# Designing an antibody against a Pseudomonas syringae monooxygenase

The target is an antibiotic biosynthesis monooxygenase from Pseudomonas syringae.

Target sequence: MSTQAKPIVLIAVLNAKTGKEAALKEALLALVEPTRAEPGNIEYVLFEKRDEAGTFYMRECFENQAALDAHVATAHYQQFAAVGGELFAQAPQLIFLDPVSD

The binder is an antibody Fv with a heavy and a light chain, each numbered sequentially rather than by an antibody scheme.

Starting design: VH: QVQLVQSGSELKKPGASVRISCKASGYNFTAFITNWVRQAPGQGLEWMGWIKAGADKTTYAQAFTGRFVFSLDTSVNTAYLQINSLEAGDTAVYYCARVYGLLFNAFRYWGQGTLVTVSS VL: QSALTQPPSASGSPGQSVTISCTGTSSDVGGNSSVSWYQQHPGSAPKLIIYENSQRPSGVPDRFSGSKSGNTASLTVSGLQAEDEADYYCSSSDEDLTYVFGGGTKLTVL

Computed backbone of the complex, before any changes:
């Protein structure tokens, strides 16, 4: 049984359509507190790229795959994702990572 | 739990029509796209397209832009695939499917499939 | 546009590892594209085993792993078991949510 010892670490890259930069930022900020309240969330931090307004990175860490499954099933995730097509310039990139340092 | 339950098998003659249903439960039906996938006997999976409630959004794969019609009834959380002017080549199992999450474009949830047999 | 290319068959003995390839282009497998893999036993609906190139949904054993390099995605089944005998399909989607499947690979456990 090793699922509890393998956190899911990813960076999501999200780019706003021209003219939707503030709307996307607001929608992403609305995800932060509800996601951090999920039992299986370890980290959820939103960044905006310096010198490129409208490009965002979400650094995310969940305890295991079941925690990520639960996150995707939440009402706050579903509500955000339902309107994302109107806000994204392109499909978000999801970069899954293995920790290599302590 | 997310479930997709499809209508039973159909035996039809060429030229008839058939309507396959896919009843969804355990999620917000109108927030998700319902995909349709065909599998002819002994063949691989073939994406047919999708439908989403709300703004009447549909997309059909090029091969399915004619006799195949997607529709919804949100009052009963059900998606439909209608196939008109059936041909023998329409004999296949038809699946409805839903993505894992709205930003995760993999089909996590599948109906059990509906076999449509078209023979004279 | 066109189906992704998979070998039509693969085989291995119990306990061995088997890798199934899925080759496309920079627009469907390469770049930022998301590749998924499905297992299908006879008479059953497909089951998602890998999404986002390498992630396993809950309930999928860790002996299934996915990766991609360039325009080729790979599914590796290690510790091969009799129940792994099935058809395997890769799939990708584009930014307009159109999907393409590979032709499928029949995995035989010897």
């Amino acid at each position: 049984m090793s699922t509890q010892a393998k956190p899911i670490v990813l960076i999501a890259v999200l780019n706003a359509k021209t003219g939707k930069e503030a709307a996307l930022k607001e929608a992403l900020l609305a995800l932060v507190e509800p996601t951090r309240a999920e039992p299986g969330n370890i980290e959820y931090v939103l960044f905006e790229k310096r010198d490129e307004a409208g490009t965002f990175y979400m650094r995310e860490c969940f305890e295991n795959q079941a925690a990520l499954d639960a996150h995707v099933a939440t009402a706050h995730y579903q509500q955000f994702a339902a309107v994302g097509g109107e806000l994204f310039a392109q499909a978000p990139q999801l970069i899954f990572l293995d920790p290599v340092s302590d | 739990q997310v479930q997709l339950v499809q209508s039973g098998s159909e035996l039809k003659k060429p030229g008839a029509s058939v309507r396959i249903s896919c009843k969804a439960s355990g999620y917000n039906f109108t927030a998700f796209i319902t995909n349709w996938v065909r599998q002819a006997p002994g063949q691989g999976l073939e994406w047919m397209g999708w439908i989403k409630a709300g703004a009447d959004k549909t997309t059909y794969a090029q091969a399915f832009t004619g006799r195949f019609v997607f529709s919804l009834d949100t009052s009963v959380n059900t998606a439909y695939l209608q196939i008109n002017s059936l041909e023998a080549g329409d004999t296949a199992v038809y699946y409805c499917a839903r993505v894992y999450g709205l930003l995760f474009n993999a089909f996590r949830y599948w109906g059990q499939g509906t076999l449509v047999t078209v023979s004279s | 546009q066109s189906a992704l290319t998979q070998p039509p068959s693969a085989s291995g003995s119990p306990g061995q590892s088997v890798t199934i390839s899925c080759t496309g282009t920079s627009s469907d497998v390469g770049g930022n594209s998301s590749v998924s893999w499905y297992q299908q036993h006879p008479g059953s609906a497909p089951k998602l085993i890998i999404y986002e190139n390498s992630q396993r949904p809950s309930g999928v054993p860790d002996r299934f792993s996915g990766s991609k390099s360039g325009n080729t995605a790979s599914l590796t089944v290690s510790g091969l078991q009799a129940e792994d005998e099935a058809d395997y399909y890769c799939s990708s989607s584009d930014e307009d949510l159109t999907y393409v499947f590979g032709g499928g690979t029949k995995l035989t456990v010897l």

The site on the target spans helical residues such as Q65, D69, V72, Y77, Q78 and A81, loop residues F88, A91 and P92, and strand residues Q93, L94 and F96. In this document, all structures and effects on binding are inferred by computation, not observed.

## Heavy F32L, heavy Y100P and light E95F

What happens when two heavy-chain aromatics become leucine and proline, and a light-chain glutamate becomes phenylalanine?

Result: The mutant ranks lower than the starting design, which is retained. Originally, heavy F32 rests against target Q78, heavy Y100 hydrogen-bonds to target Q65 and D69, and light E95 grazes target Q90 and A91. Proline cannot make the tyrosine's side-chain bonds, a plausible cost, but the mutant has no reliable structure and no mutation is isolated.

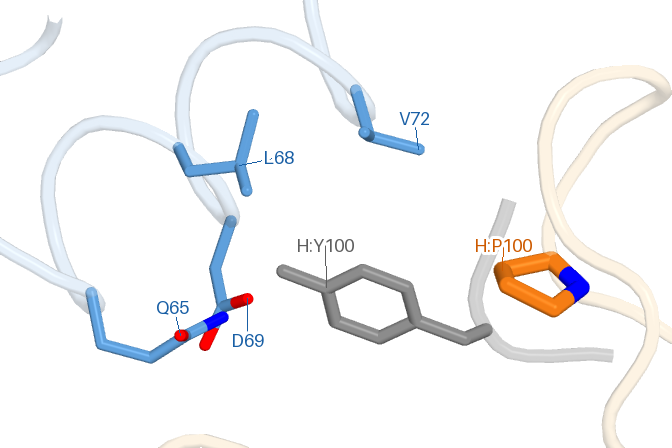
Heavy Y100P near target Q65, L68, D69 and V72, with the old side chain gray, the new one orange and the target's residues blue. In every panel, a dashed line is a polar contact in that particular model; a bond that most other predictions lack is treated as absent in the text.

## Heavy F104Y

How does a hydroxyl on this CDR-H3 ring affect the starting design?

Result: Predicted binding is about the same, and the mutation is not kept. Heavy F104 lies against the nonpolar target residues V72, L94 and F96. Tyrosine preserves the ring, though its placement here is uncertain.

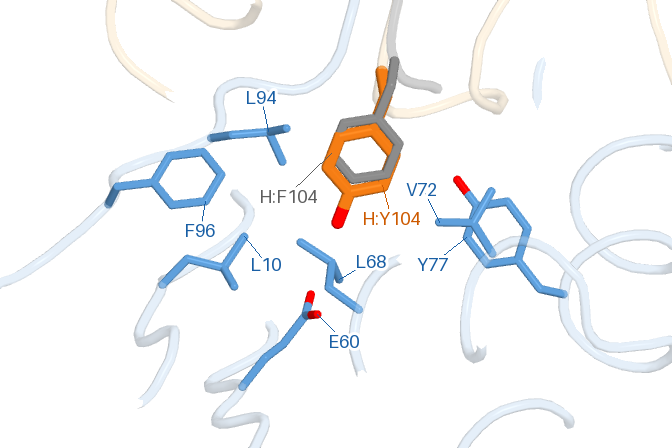
Heavy F104Y among target residues including L68, V72, L94 and F96.

## Heavy Y100R and heavy L103G

What follows from placing arginine and glycine in CDR-H3?

Result: Predicted affinity decreases, so neither is kept. Heavy L103 touches target F88 and P92, and its backbone hydrogen-bonds to target Y77. Glycine removes that side chain, while arginine replaces the ring beside target D69 with a flexible, charged group. Either could be responsible, and the complex is too uncertain to say which.

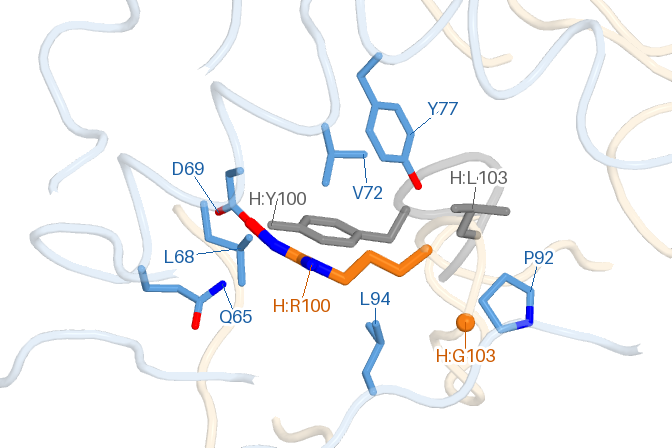
Heavy Y100R and L103G with target Q65, D69, Y77 and P92.

## Heavy Y100H

How does histidine compare with tyrosine here?

Result: This mutant is expected to be a weaker binder and is dropped. Heavy Y100 combines hydrogen bonds to target Q65 and D69 with packing against target D69 and V72. The shorter histidine may be unable to do both, although no dependable structure confirms this.

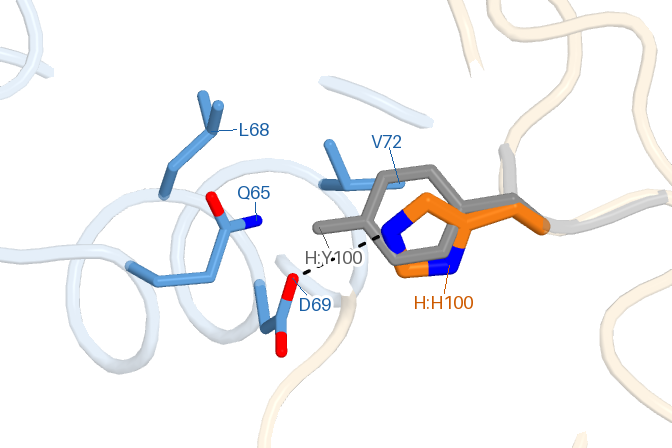
Heavy Y100H beside target Q65, L68, D69 and V72.

## Light R56K

What does exchanging one positive residue for another do in CDR-L2?

Result: The ranking is essentially unchanged, and the starting design stays. Both residues only brush target Q65, so little seems to depend on the choice.

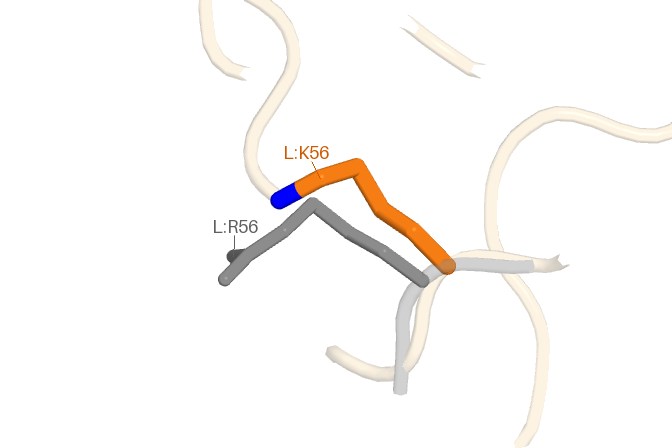
Light R56K, with no target residue close enough to draw.

## Light Q55M and light E95L

What happens when two polar light-chain residues become hydrophobic?

Result: Predicted binding is stronger, making this the best design so far. Light Q55 touches target F96, whereas methionine also reaches target I8, a nonpolar pair that suits its flexible, oily side chain. Light position 95 goes from marginal contact to a backbone-to-backbone hydrogen bond with target A91. Meanwhile, heavy L103 loses contact with target F88.

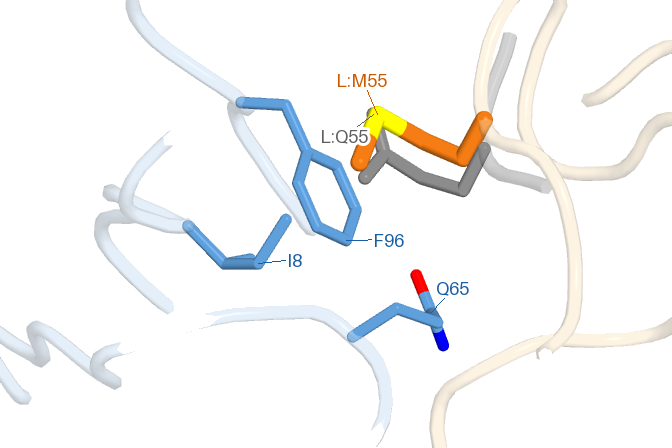
Light Q55M beside target I8, Q65 and F96.

## Light L95E

What does restoring glutamate in CDR-L3 do?

Result: The mutant ranks about level with the best design so far, which keeps light L95. The bond to target A91 survives, so it does not need leucine, and heavy L102 and L103 pick up target G84 and F88, respectively. Since only light Q55M now separates this mutant from the start, methionine probably accounts for the preceding gain.

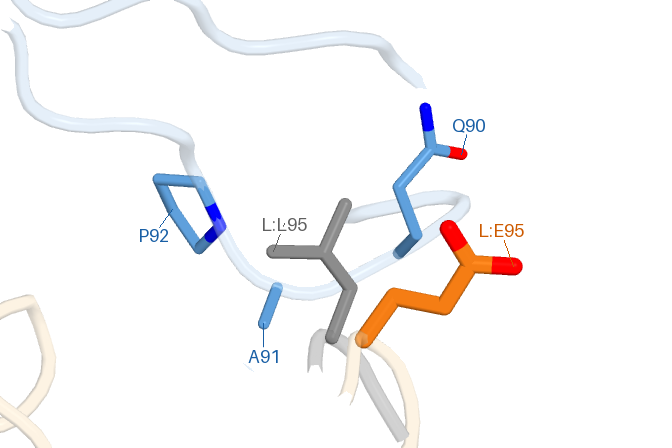
Light L95E beside target Q90, A91 and P92.

## Heavy L103F

How does an aromatic ring compare with leucine in CDR-H3?

Result: Predicted affinity increases, and the mutation is carried forward. Leucine contacts target P92 and L94, while phenylalanine lies against target F88, A91 and P92. The broader ring may cover this nonpolar loop more fully.

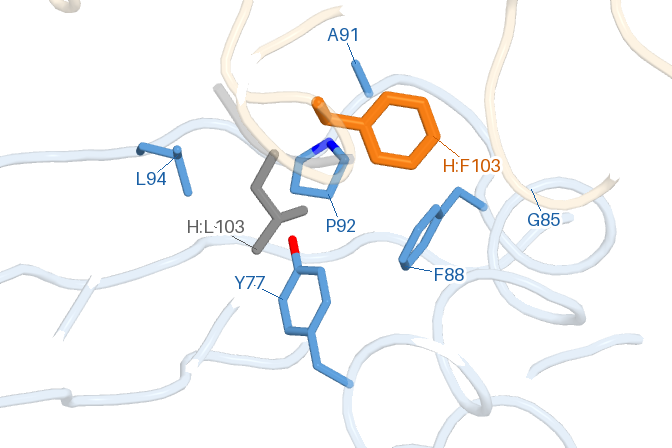
Heavy L103F with target F88, A91, P92 and L94.

## Heavy T34I

What follows when this CDR-H1 threonine becomes isoleucine?

Result: The mutant ranks higher and becomes the best design so far. Neither residue contacts the target consistently, but heavy A31 gains contact with target Q78, heavy F32 with target Y77, and light E52 with target L94. The effect is presumably indirect, perhaps through packing that supports the binding loops.

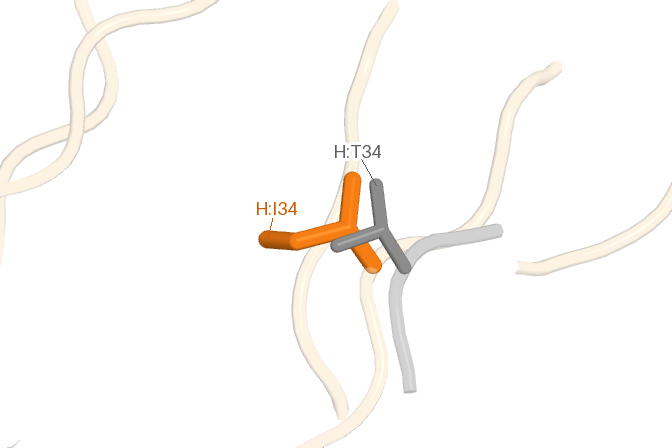
Heavy T34I, with no target residue near enough to show.

## Heavy Y27S, heavy K57F and heavy F103Y

What is the effect of one mutation in each heavy-chain CDR?

Result: By the model, this mutant is far less likely to bind, and it is discarded. Tyrosine at heavy 103 keeps target Y77, P92 and L94 but loses target L14, F80 and F88, along with the backbone bond to target Y77. Its hydroxyl may fit poorly there. Heavy S27 gives up a faint contact with target Q78, and heavy F57 removes a positive charge near target K17 without gaining a steady contact. Heavy N28 also loses its bond to target Q78, and no single mutation can be blamed.

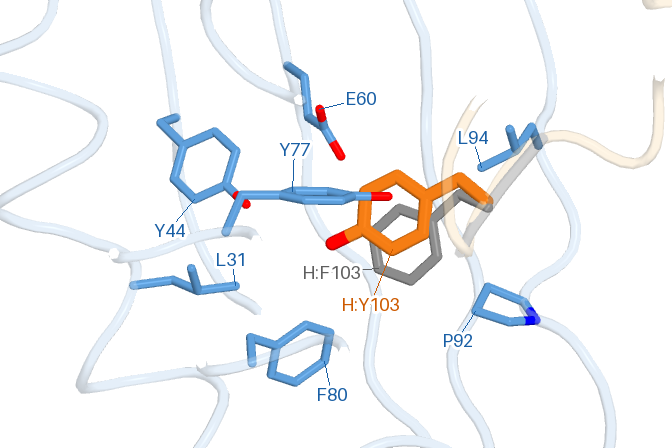
Heavy F103Y among target residues including Y77, F80, P92 and L94.

## Heavy Y27F, heavy A31S and heavy Y100L

What happens when two tyrosines become nonpolar residues and an alanine gains a hydroxyl?

Result: Predicted binding is much weaker, so none is kept. Beforehand, heavy Y27 skims target Q78, and heavy A31 sits against target Q78, A81 and A82. Leucine cannot reproduce the side-chain hydrogen bonding of heavy Y100, whose partners are target Q65 and D69. That fits the earlier losses at this position, but the mutations come together and the binding geometry is unresolved.

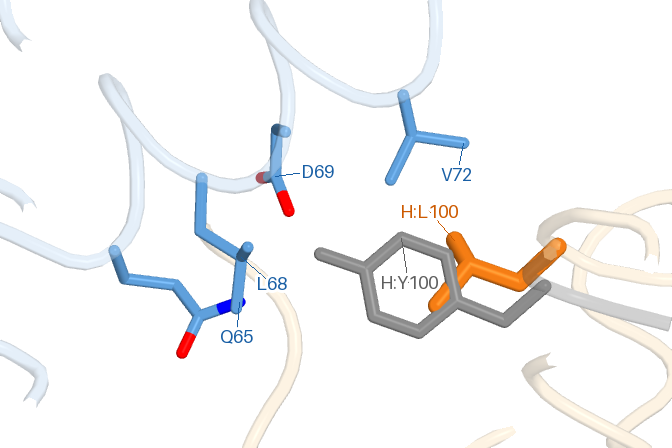
Heavy Y100L beside target Q65, L68, D69 and V72.

## Heavy F32S, heavy L102W and light S58N

How does the design respond to one smaller side chain and two larger ones?

Result: It ranks far lower, and the mutations are dropped. Heavy S32 loses the ring's packing against target Y77, Q78 and A81. Heavy W102 keeps its backbone bond to target Y77 but exchanges target F80 for G85. Light N58 touches target Q65 instead of hydrogen-bonding to target D69. Any of these changes could contribute.

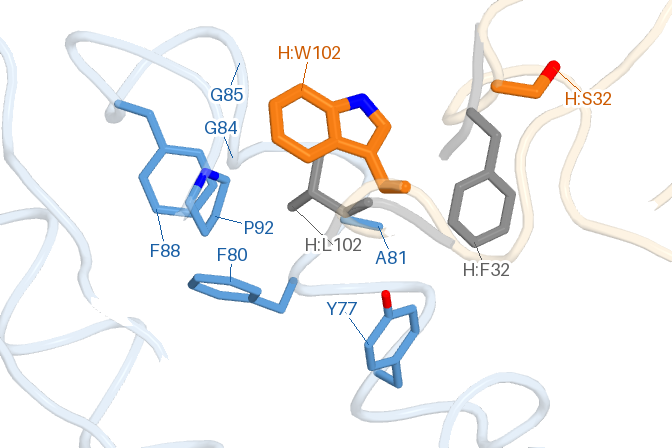
Heavy L102W and F32S with target Y77, F80, A81, G85 and F88.

## Heavy F104Y

What does this hydroxyl do in the best design so far?

Result: The mutant is expected to be a stronger binder and is adopted. The ring retains target L68, L94 and F96 but leaves target V72. Heavy Y100 gains contact with target L68 and a hydrogen bond to the backbone of target D69, while heavy L102 loses target F88. The hydroxyl shows no bond of its own to the target, so the benefit may come through heavy Y100. The same mutation is neutral in the starting design, suggesting that context matters.

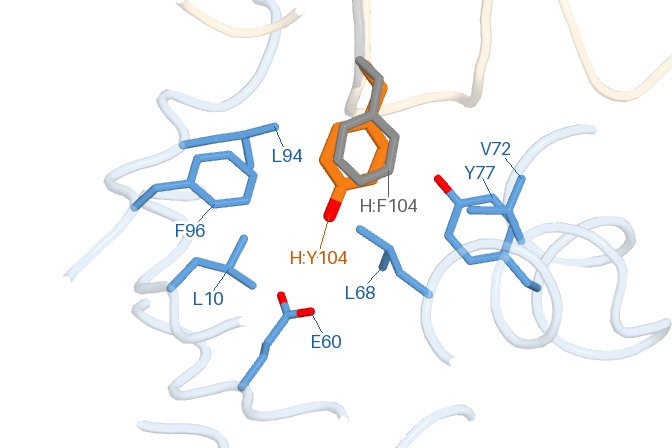
Heavy F104Y with target L68, V72, L94 and F96.

## Heavy F103G

What happens when this side chain is removed altogether?

Result: Predicted affinity holds about steady, and phenylalanine stays. Its packing against target F88 and P92 gives way to glancing contact with target P92 and L94. Heavy L102 takes up target F88 and light L95 meets target Q93, which may compensate. The contacts do not fully explain why the ring outranks leucine earlier yet is dispensable here.

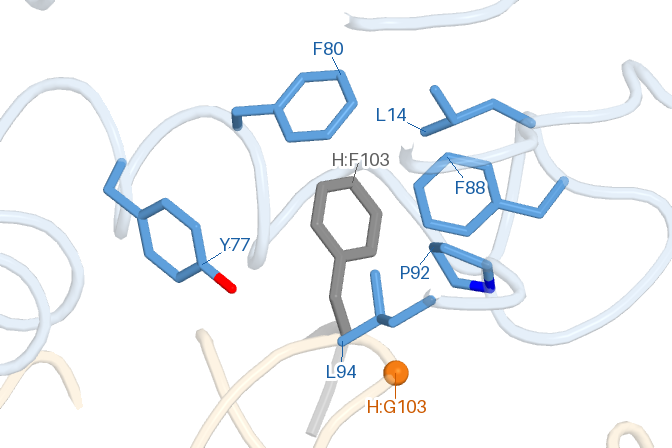
Heavy F103G with target Y77, F88, P92 and L94.

## Heavy T30A, heavy I33P and heavy R108A

What do two alanines and a proline do in the heavy-chain loops?

Result: By the model, the mutant is more likely to bind, and all three are kept. Heavy position 30 only grazes the target before and after, and heavy positions 33 and 108 make no lasting contact. Heavy K52 gains a hydrogen bond to the backbone of target A82. A change in loop shape is plausible, but no mutation can be credited alone.

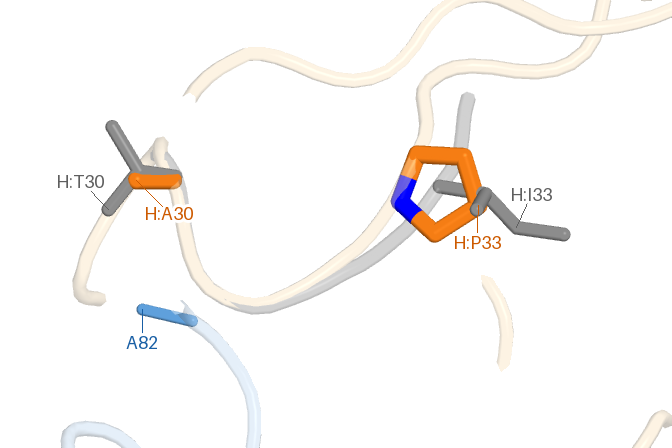
Heavy T30A and I33P near target A82.

## Heavy Y27H, heavy A31S and light L97Q

What follows from making these three positions more polar?

Result: Predicted affinity decreases, and the mutant is set aside. Heavy S31 trades packing against target Q78 for a bond to its backbone and contact with target A81 and A82. However, heavy H27 and N28 lose target Q78, light Q97 loses target A91, and heavy K52 loses its bond to target A81. Together, these losses may outweigh the new bond.

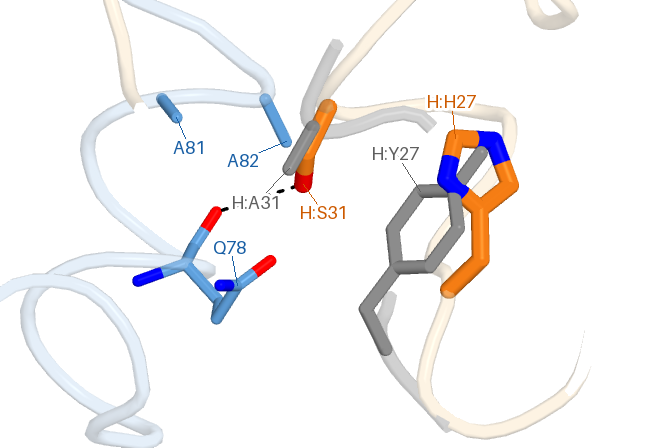
Heavy A31S and Y27H beside target Q78, A81 and A82.

## The final design

The best design overall carries heavy T30A, I33P, T34I, L103F, F104Y and R108A, with light Q55M and E95L. It ranks far higher than the start, and its interface is predicted with confidence.

Final design: VH: QVQLVQSGSELKKPGASVRISCKASGYNFAAFPINWVRQAPGQGLEWMGWIKAGADKTTYAQAFTGRFVFSLDTSVNTAYLQINSLEAGDTAVYYCARVYGLFYNAFAYWGQGTLVTVSS VL: QSALTQPPSASGSPGQSVTISCTGTSSDVGGNSSVSWYQQHPGSAPKLIIYENSMRPSGVPDRFSGSKSGNTASLTVSGLQAEDEADYYCSSSDLDLTYVFGGGTKLTVL

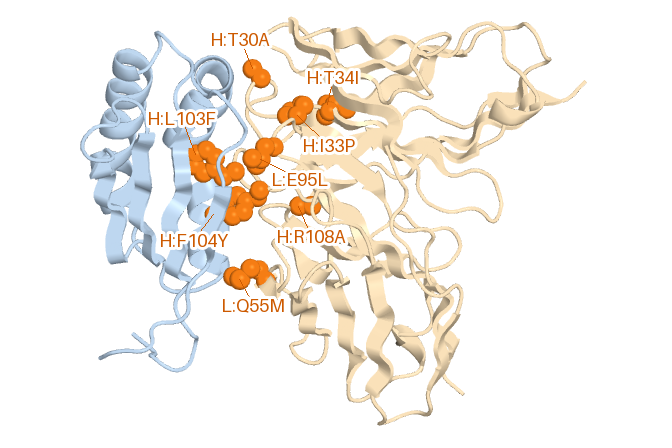
The whole final complex, with the target pale blue, the binder pale orange and side chains that differ from the start as orange spheres.

## What this target wants from a binder

The predictions favor tyrosine at heavy 100, hydrogen-bonding to target Q65 and D69 with support from light Y51 and S58. Over the nonpolar strands, they favor tyrosine at heavy 104 against target L94 and F96, and methionine at light 55 against target I8 and F96. Hydrophobic heavy F32 and L102 cover the helix around target Y77 and A81. Phenylalanine suits heavy 103 beside target F88 and P92, although glycine is tolerated in one background. Residues outside the interface also matter, as isoleucine at heavy 34 shows.

The clearest thing to avoid is replacing heavy Y100, since every mutant that does so ranks lower. The predictions also disfavor combinations that shrink heavy F32, enlarge heavy L102 and light S58, replace heavy Y27, or add polar groups at heavy 31, heavy 103 or light 97, though none of those mutations is tested alone.